Nanobody design against a DUF3471 domain-containing protein

The target is a DUF3471 domain-containing protein from Bacteroidota.

Target sequence: MQKYAGMYDLGGTPIKIFIKENKTLFAFVPGQPEYELVPVEKDKFSIKVLNGYSLKFEVNADGKVSEVMFVQPNGNFKAKKN

Starting nanobody, numbered sequentially like the target: EVQLVESGGGLVQPGGSLRLSCAASGSISNVYLMAWYRQAPGKGRELVAGIQRSGSTNYADSVKGRFTISRDNAKNTLYLQMNSLRPEDTAVYYCAFMEPSPRKPLGIWYWGQGTLVTVSS

Predicted complex (target, then binder):
Amino acid sequence: MQKYAGMYDLGGTPIKIFIKENKTLFAFVPGQPEYELVPVEKDKFSIKVLNGYSLKFEVNADGKVSEVMFVQPNGNFKAKKN
Amino acid sequence: EVQLVESGGGLVQPGGSLRLSCAASGSISNVYLMAWYRQAPGKGRELVAGIQRSGSTNYADSVKGRFTISRDNAKNTLYLQMNSLRPEDTAVYYCAFMEPSPRKPLGIWYWGQGTLVTVSS
Repeated sequence: MQKYAGMYDLGGTPIKIFIKENKTLFAFVPGQPEYELVPVEKDKFSIKVLNGYSLKFEVNADGKVSEVMFVQPNGNFKAKKN
Repeated sequence: EVQLVESGGGLVQPGGSLRLSCAASGSISNVYLMAWYRQAPGKGRELVAGIQRSGSTNYADSVKGRFTISRDNAKNTLYLQMNSLRPEDTAVYYCAFMEPSPRKPLGIWYWGQGTLVTVSS
């Protein structure tokens, strides 16, 4: 859980992945509400309010997260971890 | 481009009911999600309920079984039926619409000005 938290960059847009009380992951994109993330499989989370939207984290051989991909009906968006 | 106006807030006793309405105007053809959020004093804005274009619904655990989200597409109106109200439901309630963006993750959000719900004896 902790390995996913941090700041990510999508073409200059900062994206924050963070943990709230009860060890729940959230995503914040500037100008948008906080999104609750729900685990669905290893390194993959759905967005509670948005069916068909998910986040897939890429984990390096050393076990560290390198990027996140937003998978949604209108395409994919990749953000690199800072 | 989308304008949202909430109504139906007010003062109600614990155990009572209120029905919130959200009138939408402007271009709504691309709206993917219609939702209610709320913000209590000193707290962040939180999801209460959402309904997607498909009709799929989602509720915060704290309101499940007591609140019902619905919509009337002919009137471009979103509703929230709130039953068995508790003092902790006291908040400003916001109507929110989201449409997908081709240039950024998730979407573009539109918000109403909010309507106050006070649950108190």

All structures and binding effects here are computational predictions, and none was measured experimentally.

The first mutant changes the binder's Ser101 to Asn and Leu106 to Val, both in CDR3. The backbone of Ser101 hydrogen-bonds to target Asn74, while Leu106 lies against target Tyr35, Ile47, Tyr53 and Phe70 and makes a backbone hydrogen bond to Gln72. Assuming the binder acquires both substitutions, the complex is predicted to be more stable, and this mutant becomes the reference, the design that subsequent mutants are built on and compared with. The backbone bonds survive, and Val106 gives up Ile47 but keeps the aromatic partners. Binder Met98 now reaches target Tyr53, and binder Pro100 reaches Asn74. The shorter side chain may let the loop settle closer, though neither substitution can be credited alone.

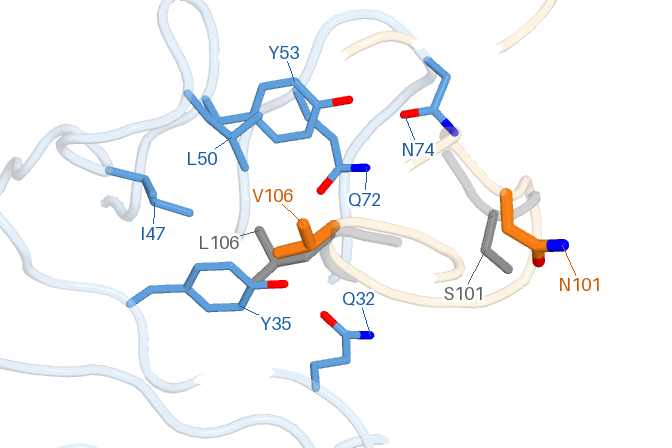
Leu106 to Val and Ser101 to Asn near target Tyr35, Ile47, Tyr53 and Asn74, with old side chains gray, new ones orange and target residues blue. In every panel, a dashed line is a polar contact in that particular model; some don't hold up in repeat predictions, and the text doesn't count them.

The next mutant takes Asn101 to His and Pro105 to His. Asn101 holds the bond to target Asn74, and Pro105 nestles among target Leu10, Val29, Phe70 and Phe77, its backbone bonded to Gln32. When the pair is introduced, predicted binding declines sharply. Both backbone bonds remain, but His105 trades Val29 and Phe77 for target Ile15. A larger, polar ring probably suits this hydrophobic patch less well than compact proline, although His101 may share the blame.

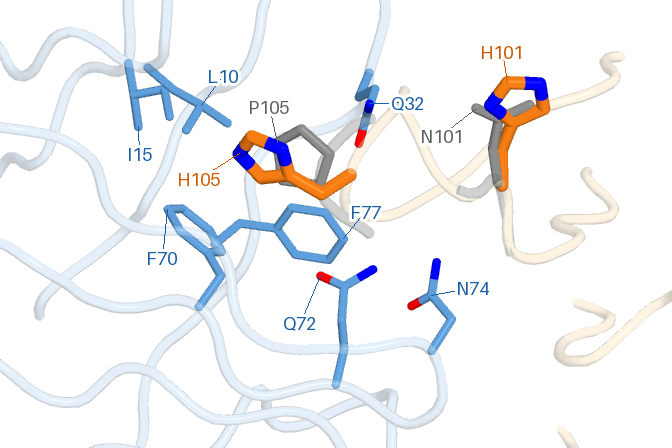
Pro105 to His and Asn101 to His, with target Leu10, Ile15, Phe70, Asn74 and Phe77.

Ser56 to Lys, in CDR2, comes with Arg103 to Asn, in CDR3. The original residues only graze target Asn51 and Phe77, respectively. Carrying these substitutions, the binder is expected to attach about as firmly as before, and the reference stays. Lys56 leans on Asn51, Asn103 remains marginal, and binder Pro100 slips off target Asn74. Both positions seem too peripheral for these changes to matter much.

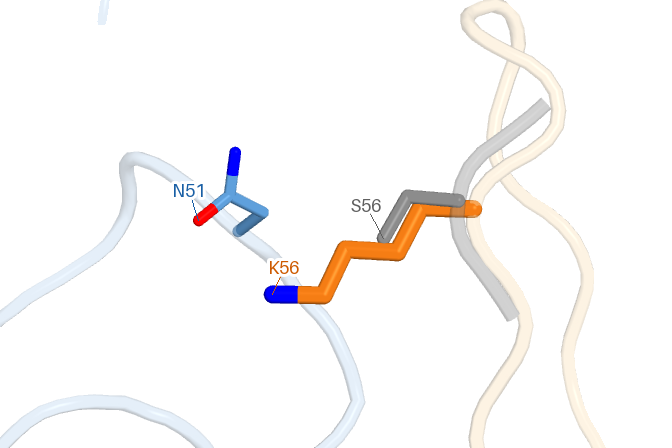
Ser56 to Lys beside target Asn51.

Another mutant pairs Gly50 to Leu with Arg103 to Lys. Gly50, in CDR2, has no steady contact with the target, and Arg103 just brushes its Phe77. This variant is a worse predicted binder than the reference. Leu50 reaches target Val49, but binder Leu33 loses that residue, and binder Tyr32 and Met98 lose target Leu50. Since Lys103 stays at the margin, the likelier cause is that the new leucine crowds the target's Val49–Leu50 loop away from its partners.

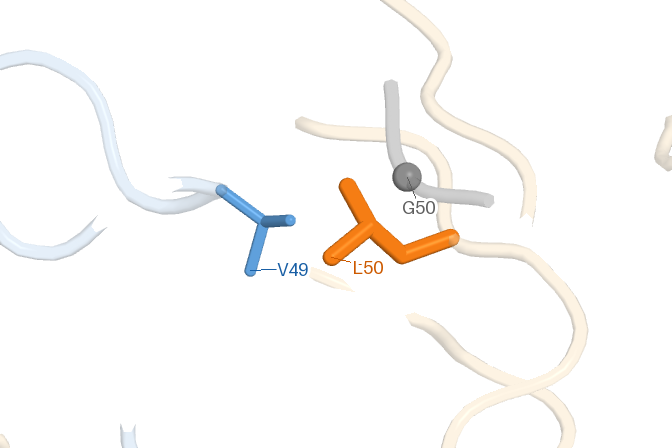
Gly50 to Leu beside target Val49.

Gln52 to Glu is combined with Val106 to Leu, which restores the starting residue there. Gln52, in CDR2, rests on target Leu50 and Asn51 and hydrogen-bonds to the Asn51 backbone, while Val106 meets target Tyr35, Tyr53 and Phe70. With both substitutions, the complex is predicted to be less stable. Glu52 keeps the glutamine's contacts and Leu106 regains Ile47, yet binder Met98 loses target Tyr53 and binder Pro105 loses Val29. This agrees with valine letting its neighbors fit better, but placing a charge against target Leu50 could also be costly.

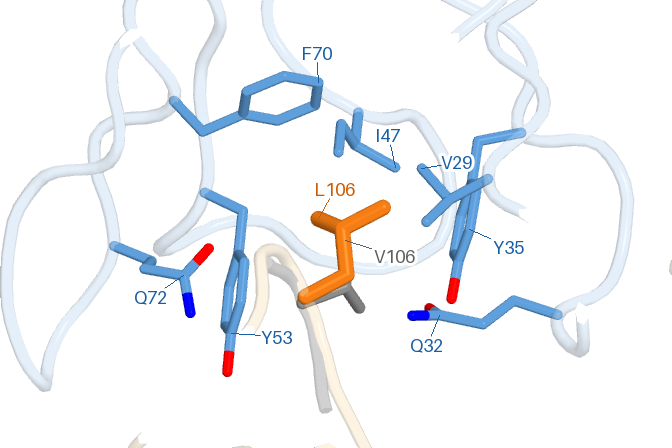
Val106 to Leu among target Tyr35, Ile47, Tyr53 and Phe70.

Trp109 to Val alters a CDR3 residue that covers target Gln32, Pro33 and Tyr35 and hydrogen-bonds to Tyr35. When it is introduced into the reference, modelled binding declines. Val109 retains Gln32 and Pro33 but loses Tyr35 entirely. Binder Met98 shifts from target Leu50 and Tyr53 to Pro33, and binder Tyr32 loses its bond to the Asn51 backbone, while binder Trp111 gains one to the backbone of target Gly31. Valine has neither the reach nor the hydrogen-bond donor of the indole ring, which probably also helps position Met98.

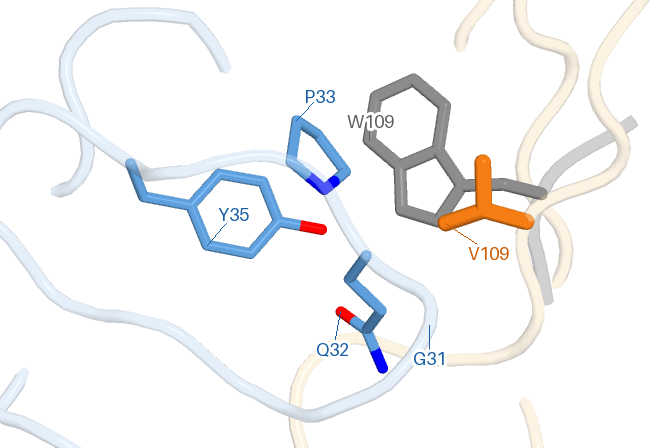
Trp109 to Val, with target Gly31, Gln32, Pro33 and Tyr35.

Asn58 to Asp concerns a CDR2 residue that touches target Lys48 and Val49 and hydrogen-bonds to the Lys48 backbone. Carrying it, the binder is predicted to attach with about equal firmness, so it is not adopted. Asp58 replaces the hydrogen bond with a salt bridge to Lys48, and binder Tyr32 picks up target Pro73. The exchange appears even, perhaps because a charge pair at the surface competes with water.

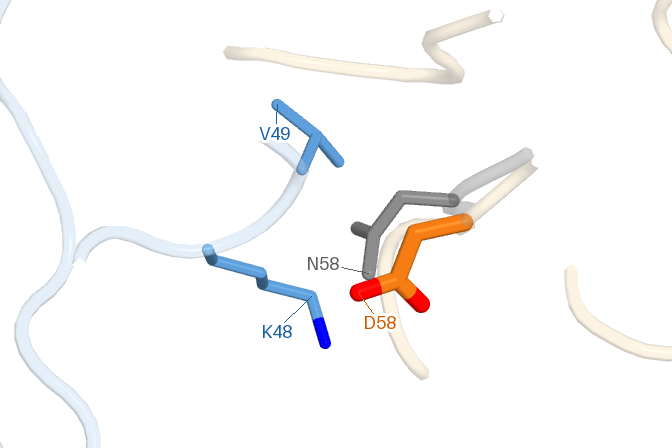
Asn58 to Asp beside target Lys48 and Val49.

Pro102 to Met accompanies Trp109 to Ile. Pro102 lies at the fringe of target Asn74 and Phe77, and Trp109 spans target Gln32, Pro33 and Tyr35. The variant is computed to be a much worse binder than the reference. Like valine, Ile109 misses Tyr35, and again Met98 loses target Leu50 and Tyr53 and Tyr32 loses its hydrogen bond. Met102 only skims Phe77. The repeated pattern implicates the missing tryptophan, and removing a proline that may stiffen CDR3 could deepen the loss.

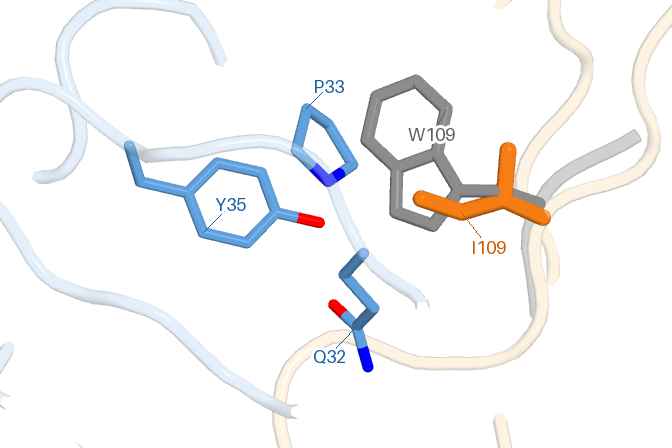
Trp109 to Ile, with target Gln32, Pro33 and Tyr35.

Gly107 to Thr adds a side chain to a CDR3 residue whose backbone hydrogen-bonds to target Gln32. Assuming the binder acquires it, the predicted complex is far less stable. No reliable binding arrangement emerges, so there are no new contacts to interpret. Glycine may be needed for a close approach or for a backbone shape that other residues resist.

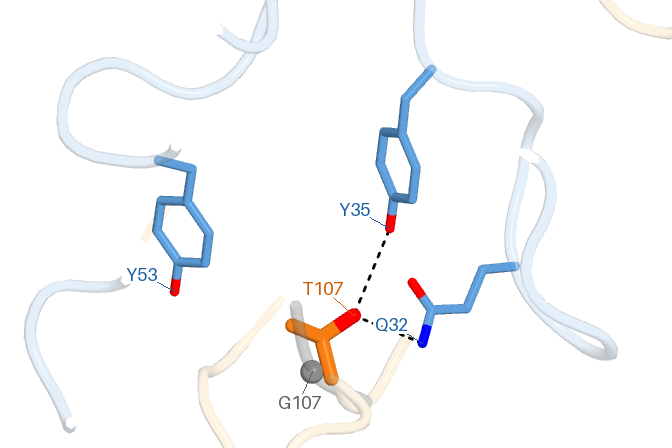
Gly107 to Thr, with target Gln32, Tyr35 and Tyr53.

Gly50 to Phe and Arg103 to Phe place aromatic rings where the reference has, respectively, no steady contact and a glancing one with target Phe77. When both are introduced, predicted binding falls steeply. Phe103 still hardly meets Phe77. Phe50 touches target Val49, but binder Gln52 loses target Leu50 and its bond to Asn51, and Met98 loses Tyr53. As with leucine, bulk at binder position 50 seems to displace more useful contacts, though the two substitutions are not separated.

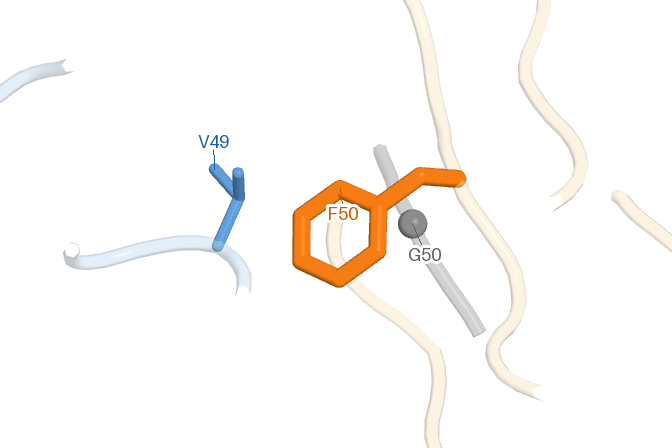
Gly50 to Phe beside target Val49.

Gly107 to Tyr returns to the glycine whose backbone binds target Gln32. Carrying the tyrosine, the binder is expected to attach much less firmly. The ring meets target Gln32, Tyr35, Tyr53 and Gln72 and hydrogen-bonds to Gln72, but the backbone bond to Gln32 disappears. Binder Met98, Pro100 and Pro105 lose target Tyr53, Asn74 and Val29, respectively. The side chain probably props CDR3 out of position, at a cost its own contacts cannot repay.

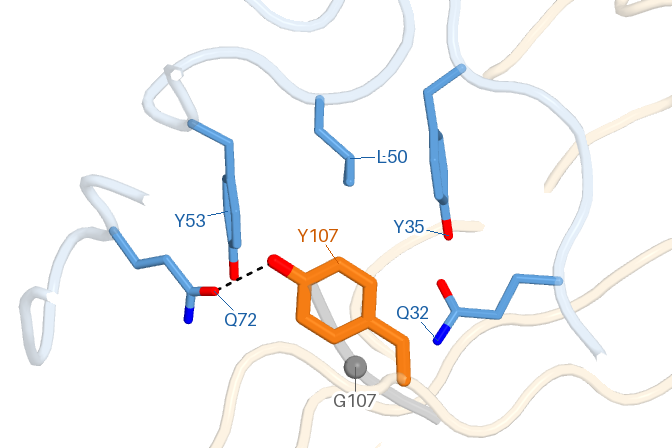
Gly107 to Tyr among target Gln32, Tyr35, Tyr53 and Gln72.

Pro105 to Asn and Gly107 to Lys change two residues whose backbones bond to target Gln32, the proline also filling the patch around target Phe70. This variant is a far worse predicted binder than the reference. Asn105 gains a hydrogen bond to target Gln72 but leaves Val29 and Phe70, and Lys107 lies against target Gln32, Leu50 and Tyr53. Neither backbone still bonds to Gln32, and binder Tyr32, Met98 and Pro100 also lose contacts. Either substitution could plausibly unseat the loop.

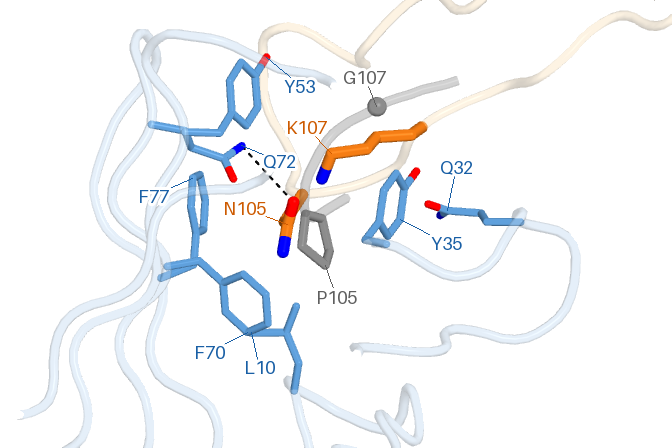
Pro105 to Asn and Gly107 to Lys, with target Leu10, Gln32, Tyr53, Phe70, Gln72 and Phe77.

Gly50 to His is tried with Asn58 to Asp. The glycine has no steady partner, and the asparagine engages target Lys48 and Val49. With both in place, the complex is predicted to be less stable. His50 touches Val49 and binder Gln52 gains a bond to the Val49 backbone, but Asp58 no longer holds the target at all. Because Asp58 alone makes little difference, the histidine is the likely cause, again by crowding this target loop.

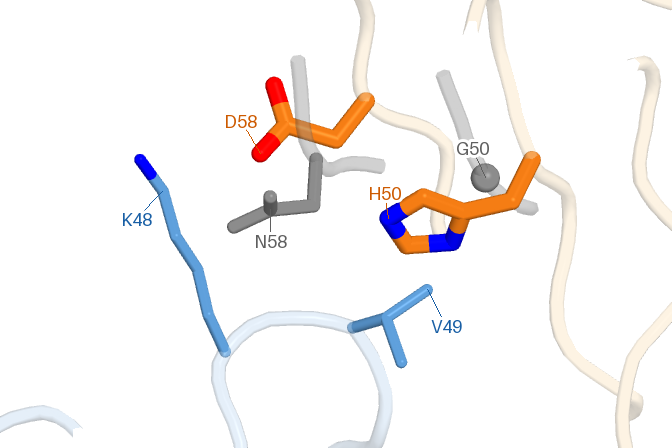
Gly50 to His and Asn58 to Asp, with target Lys48 and Val49.

Met34 to Lys, in CDR1, comes with Lys104 to Ile, in CDR3. Met34 has no steady target contact, and Lys104 lightly brushes target Gln32, Gln72 and Phe77. When these are introduced, predicted binding improves, and the mutant becomes the reference. The contacts are essentially unchanged and do not explain the gain. Isoleucine might steady the loop, but neither substitution is tested alone. Position 34 usually points into a nanobody's core, so a lysine there warrants a check on folding.

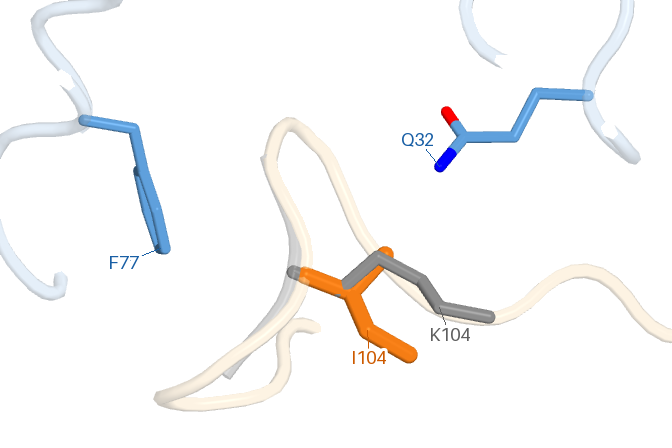
Lys104 to Ile near target Gln32 and Phe77.

Tyr32 to Val shrinks a CDR1 residue that lies against target Leu50, Tyr53 and Pro73 and hydrogen-bonds to the Asn51 backbone. Carrying it, the binder is predicted to attach more firmly, and this mutant is the new reference. Val32 only grazes Leu50 and Tyr53. Binder Asp61 loses its salt bridge with target Lys48 and Pro100 loses its hold on Asn74, while Gln52 gains a bond to the target's Val49 backbone. Removing the ring may let that target loop sit better against CDR2, but with so much lost, the contacts explain the gain only in part.

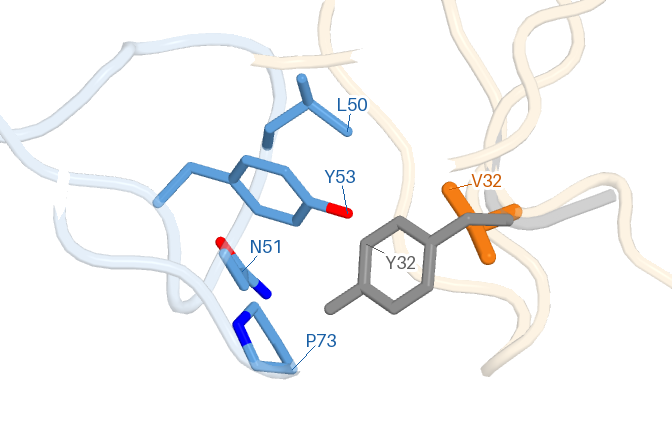
Tyr32 to Val, with target Leu50, Asn51, Tyr53 and Pro73.

Pro100 to Met is paired with Asn101 to Tyr. Pro100 now barely reaches target Tyr53 and Asn74, and Asn101 keeps its backbone bond to Asn74. The variant is a worse modelled binder than the reference. Met100 contacts Asn74, but Tyr101 loses the hydrogen bond. The binder's Asp61 salt bridge returns and the Gln52 bond to target Val49 goes. Exchanging proline and a small polar residue for bulkier ones may reshape this part of CDR3.

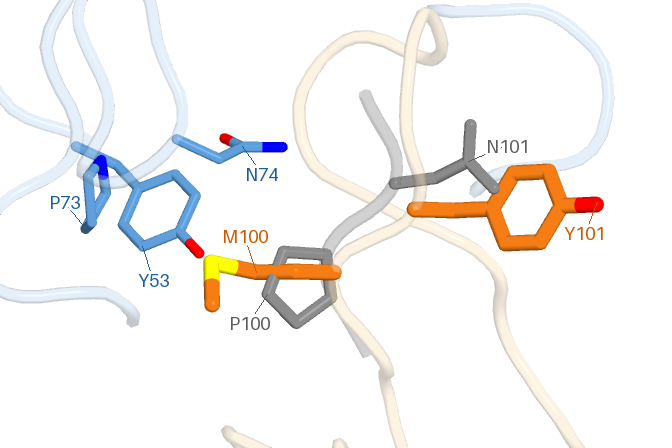
Pro100 to Met and Asn101 to Tyr, with target Tyr53, Pro73 and Asn74.

Gly107 to Lys, this time alone, replaces the glycine bonded to target Gln32. Assuming the binder acquires it, the complex is predicted to be far less stable. As with threonine, the binder finds no dependable placement. Branched, aromatic and charged residues all fare badly here, which suggests that the problem is having a side chain at all.

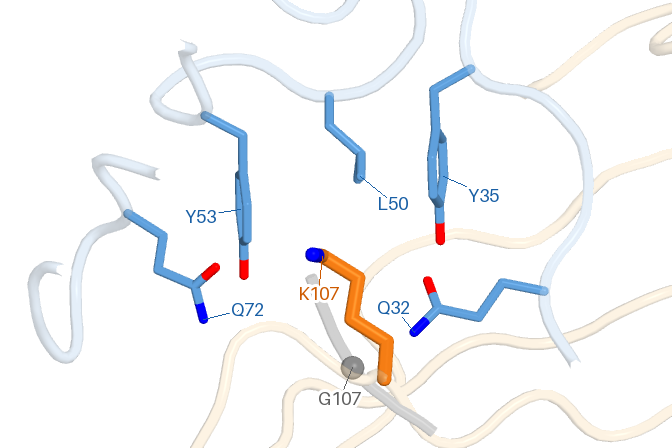
Gly107 to Lys, with target Gln32, Tyr35, Leu50, Tyr53 and Gln72.

The best design overall carries Tyr32 to Val, Met34 to Lys, Ser101 to Asn, Lys104 to Ile and Leu106 to Val. It is predicted to bind far better than the starting nanobody, and its interface is modelled with confidence.

Final sequence: EVQLVESGGGLVQPGGSLRLSCAASGSISNVVLKAWYRQAPGKGRELVAGIQRSGSTNYADSVKGRFTISRDNAKNTLYLQMNSLRPEDTAVYYCAFMEPNPRIPVGIWYWGQGTLVTVSS

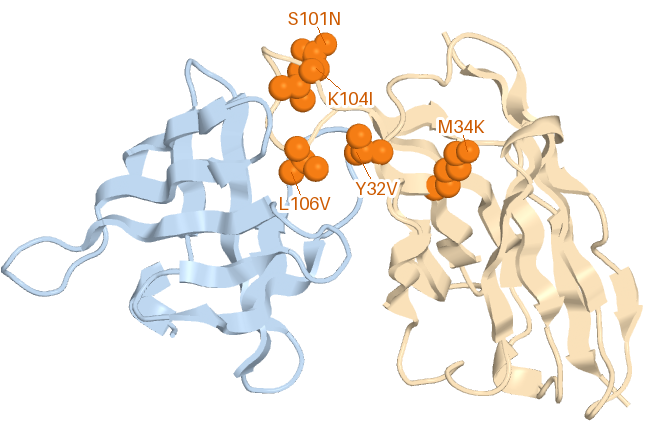
The whole final complex, with the target pale blue, the binder pale orange and the side chains that differ from the start as orange spheres.

The predictions favor a CDR3 that lies close to the target's hydrophobic and aromatic strand residues, secured by backbone hydrogen bonds from binder positions 101, 105, 106 and 107 to target Asn74, Gln32 and Gln72. The clearest preferences are glycine at 107 and tryptophan at 109, which reaches target Tyr35 where smaller aliphatic residues cannot. Paired substitutions also point to compact, nonpolar residues at 105 and 106: proline against target Leu10, Phe70 and Phe77, and valine against Tyr35, Tyr53 and Phe70.

Around the target's Val49–Asn51 loop, the models favor leaving room, with glycine at binder position 50 and valine over tyrosine at 32. Binder Leu33, Leu47 and Met98 supply nonpolar contact there, and Gln52 bonds to the target backbone. Framework Tyr37 and Trp111 flank target Pro33, though their importance is untested. Salt bridges to target Lys48 appear optional, and positions 56 and 103 show little promise. The changes to avoid are a side chain at 107, a smaller aliphatic residue at 109 and, less certainly, bulk at 50 or a polar residue at 105, even when the substitution makes a new contact of its own.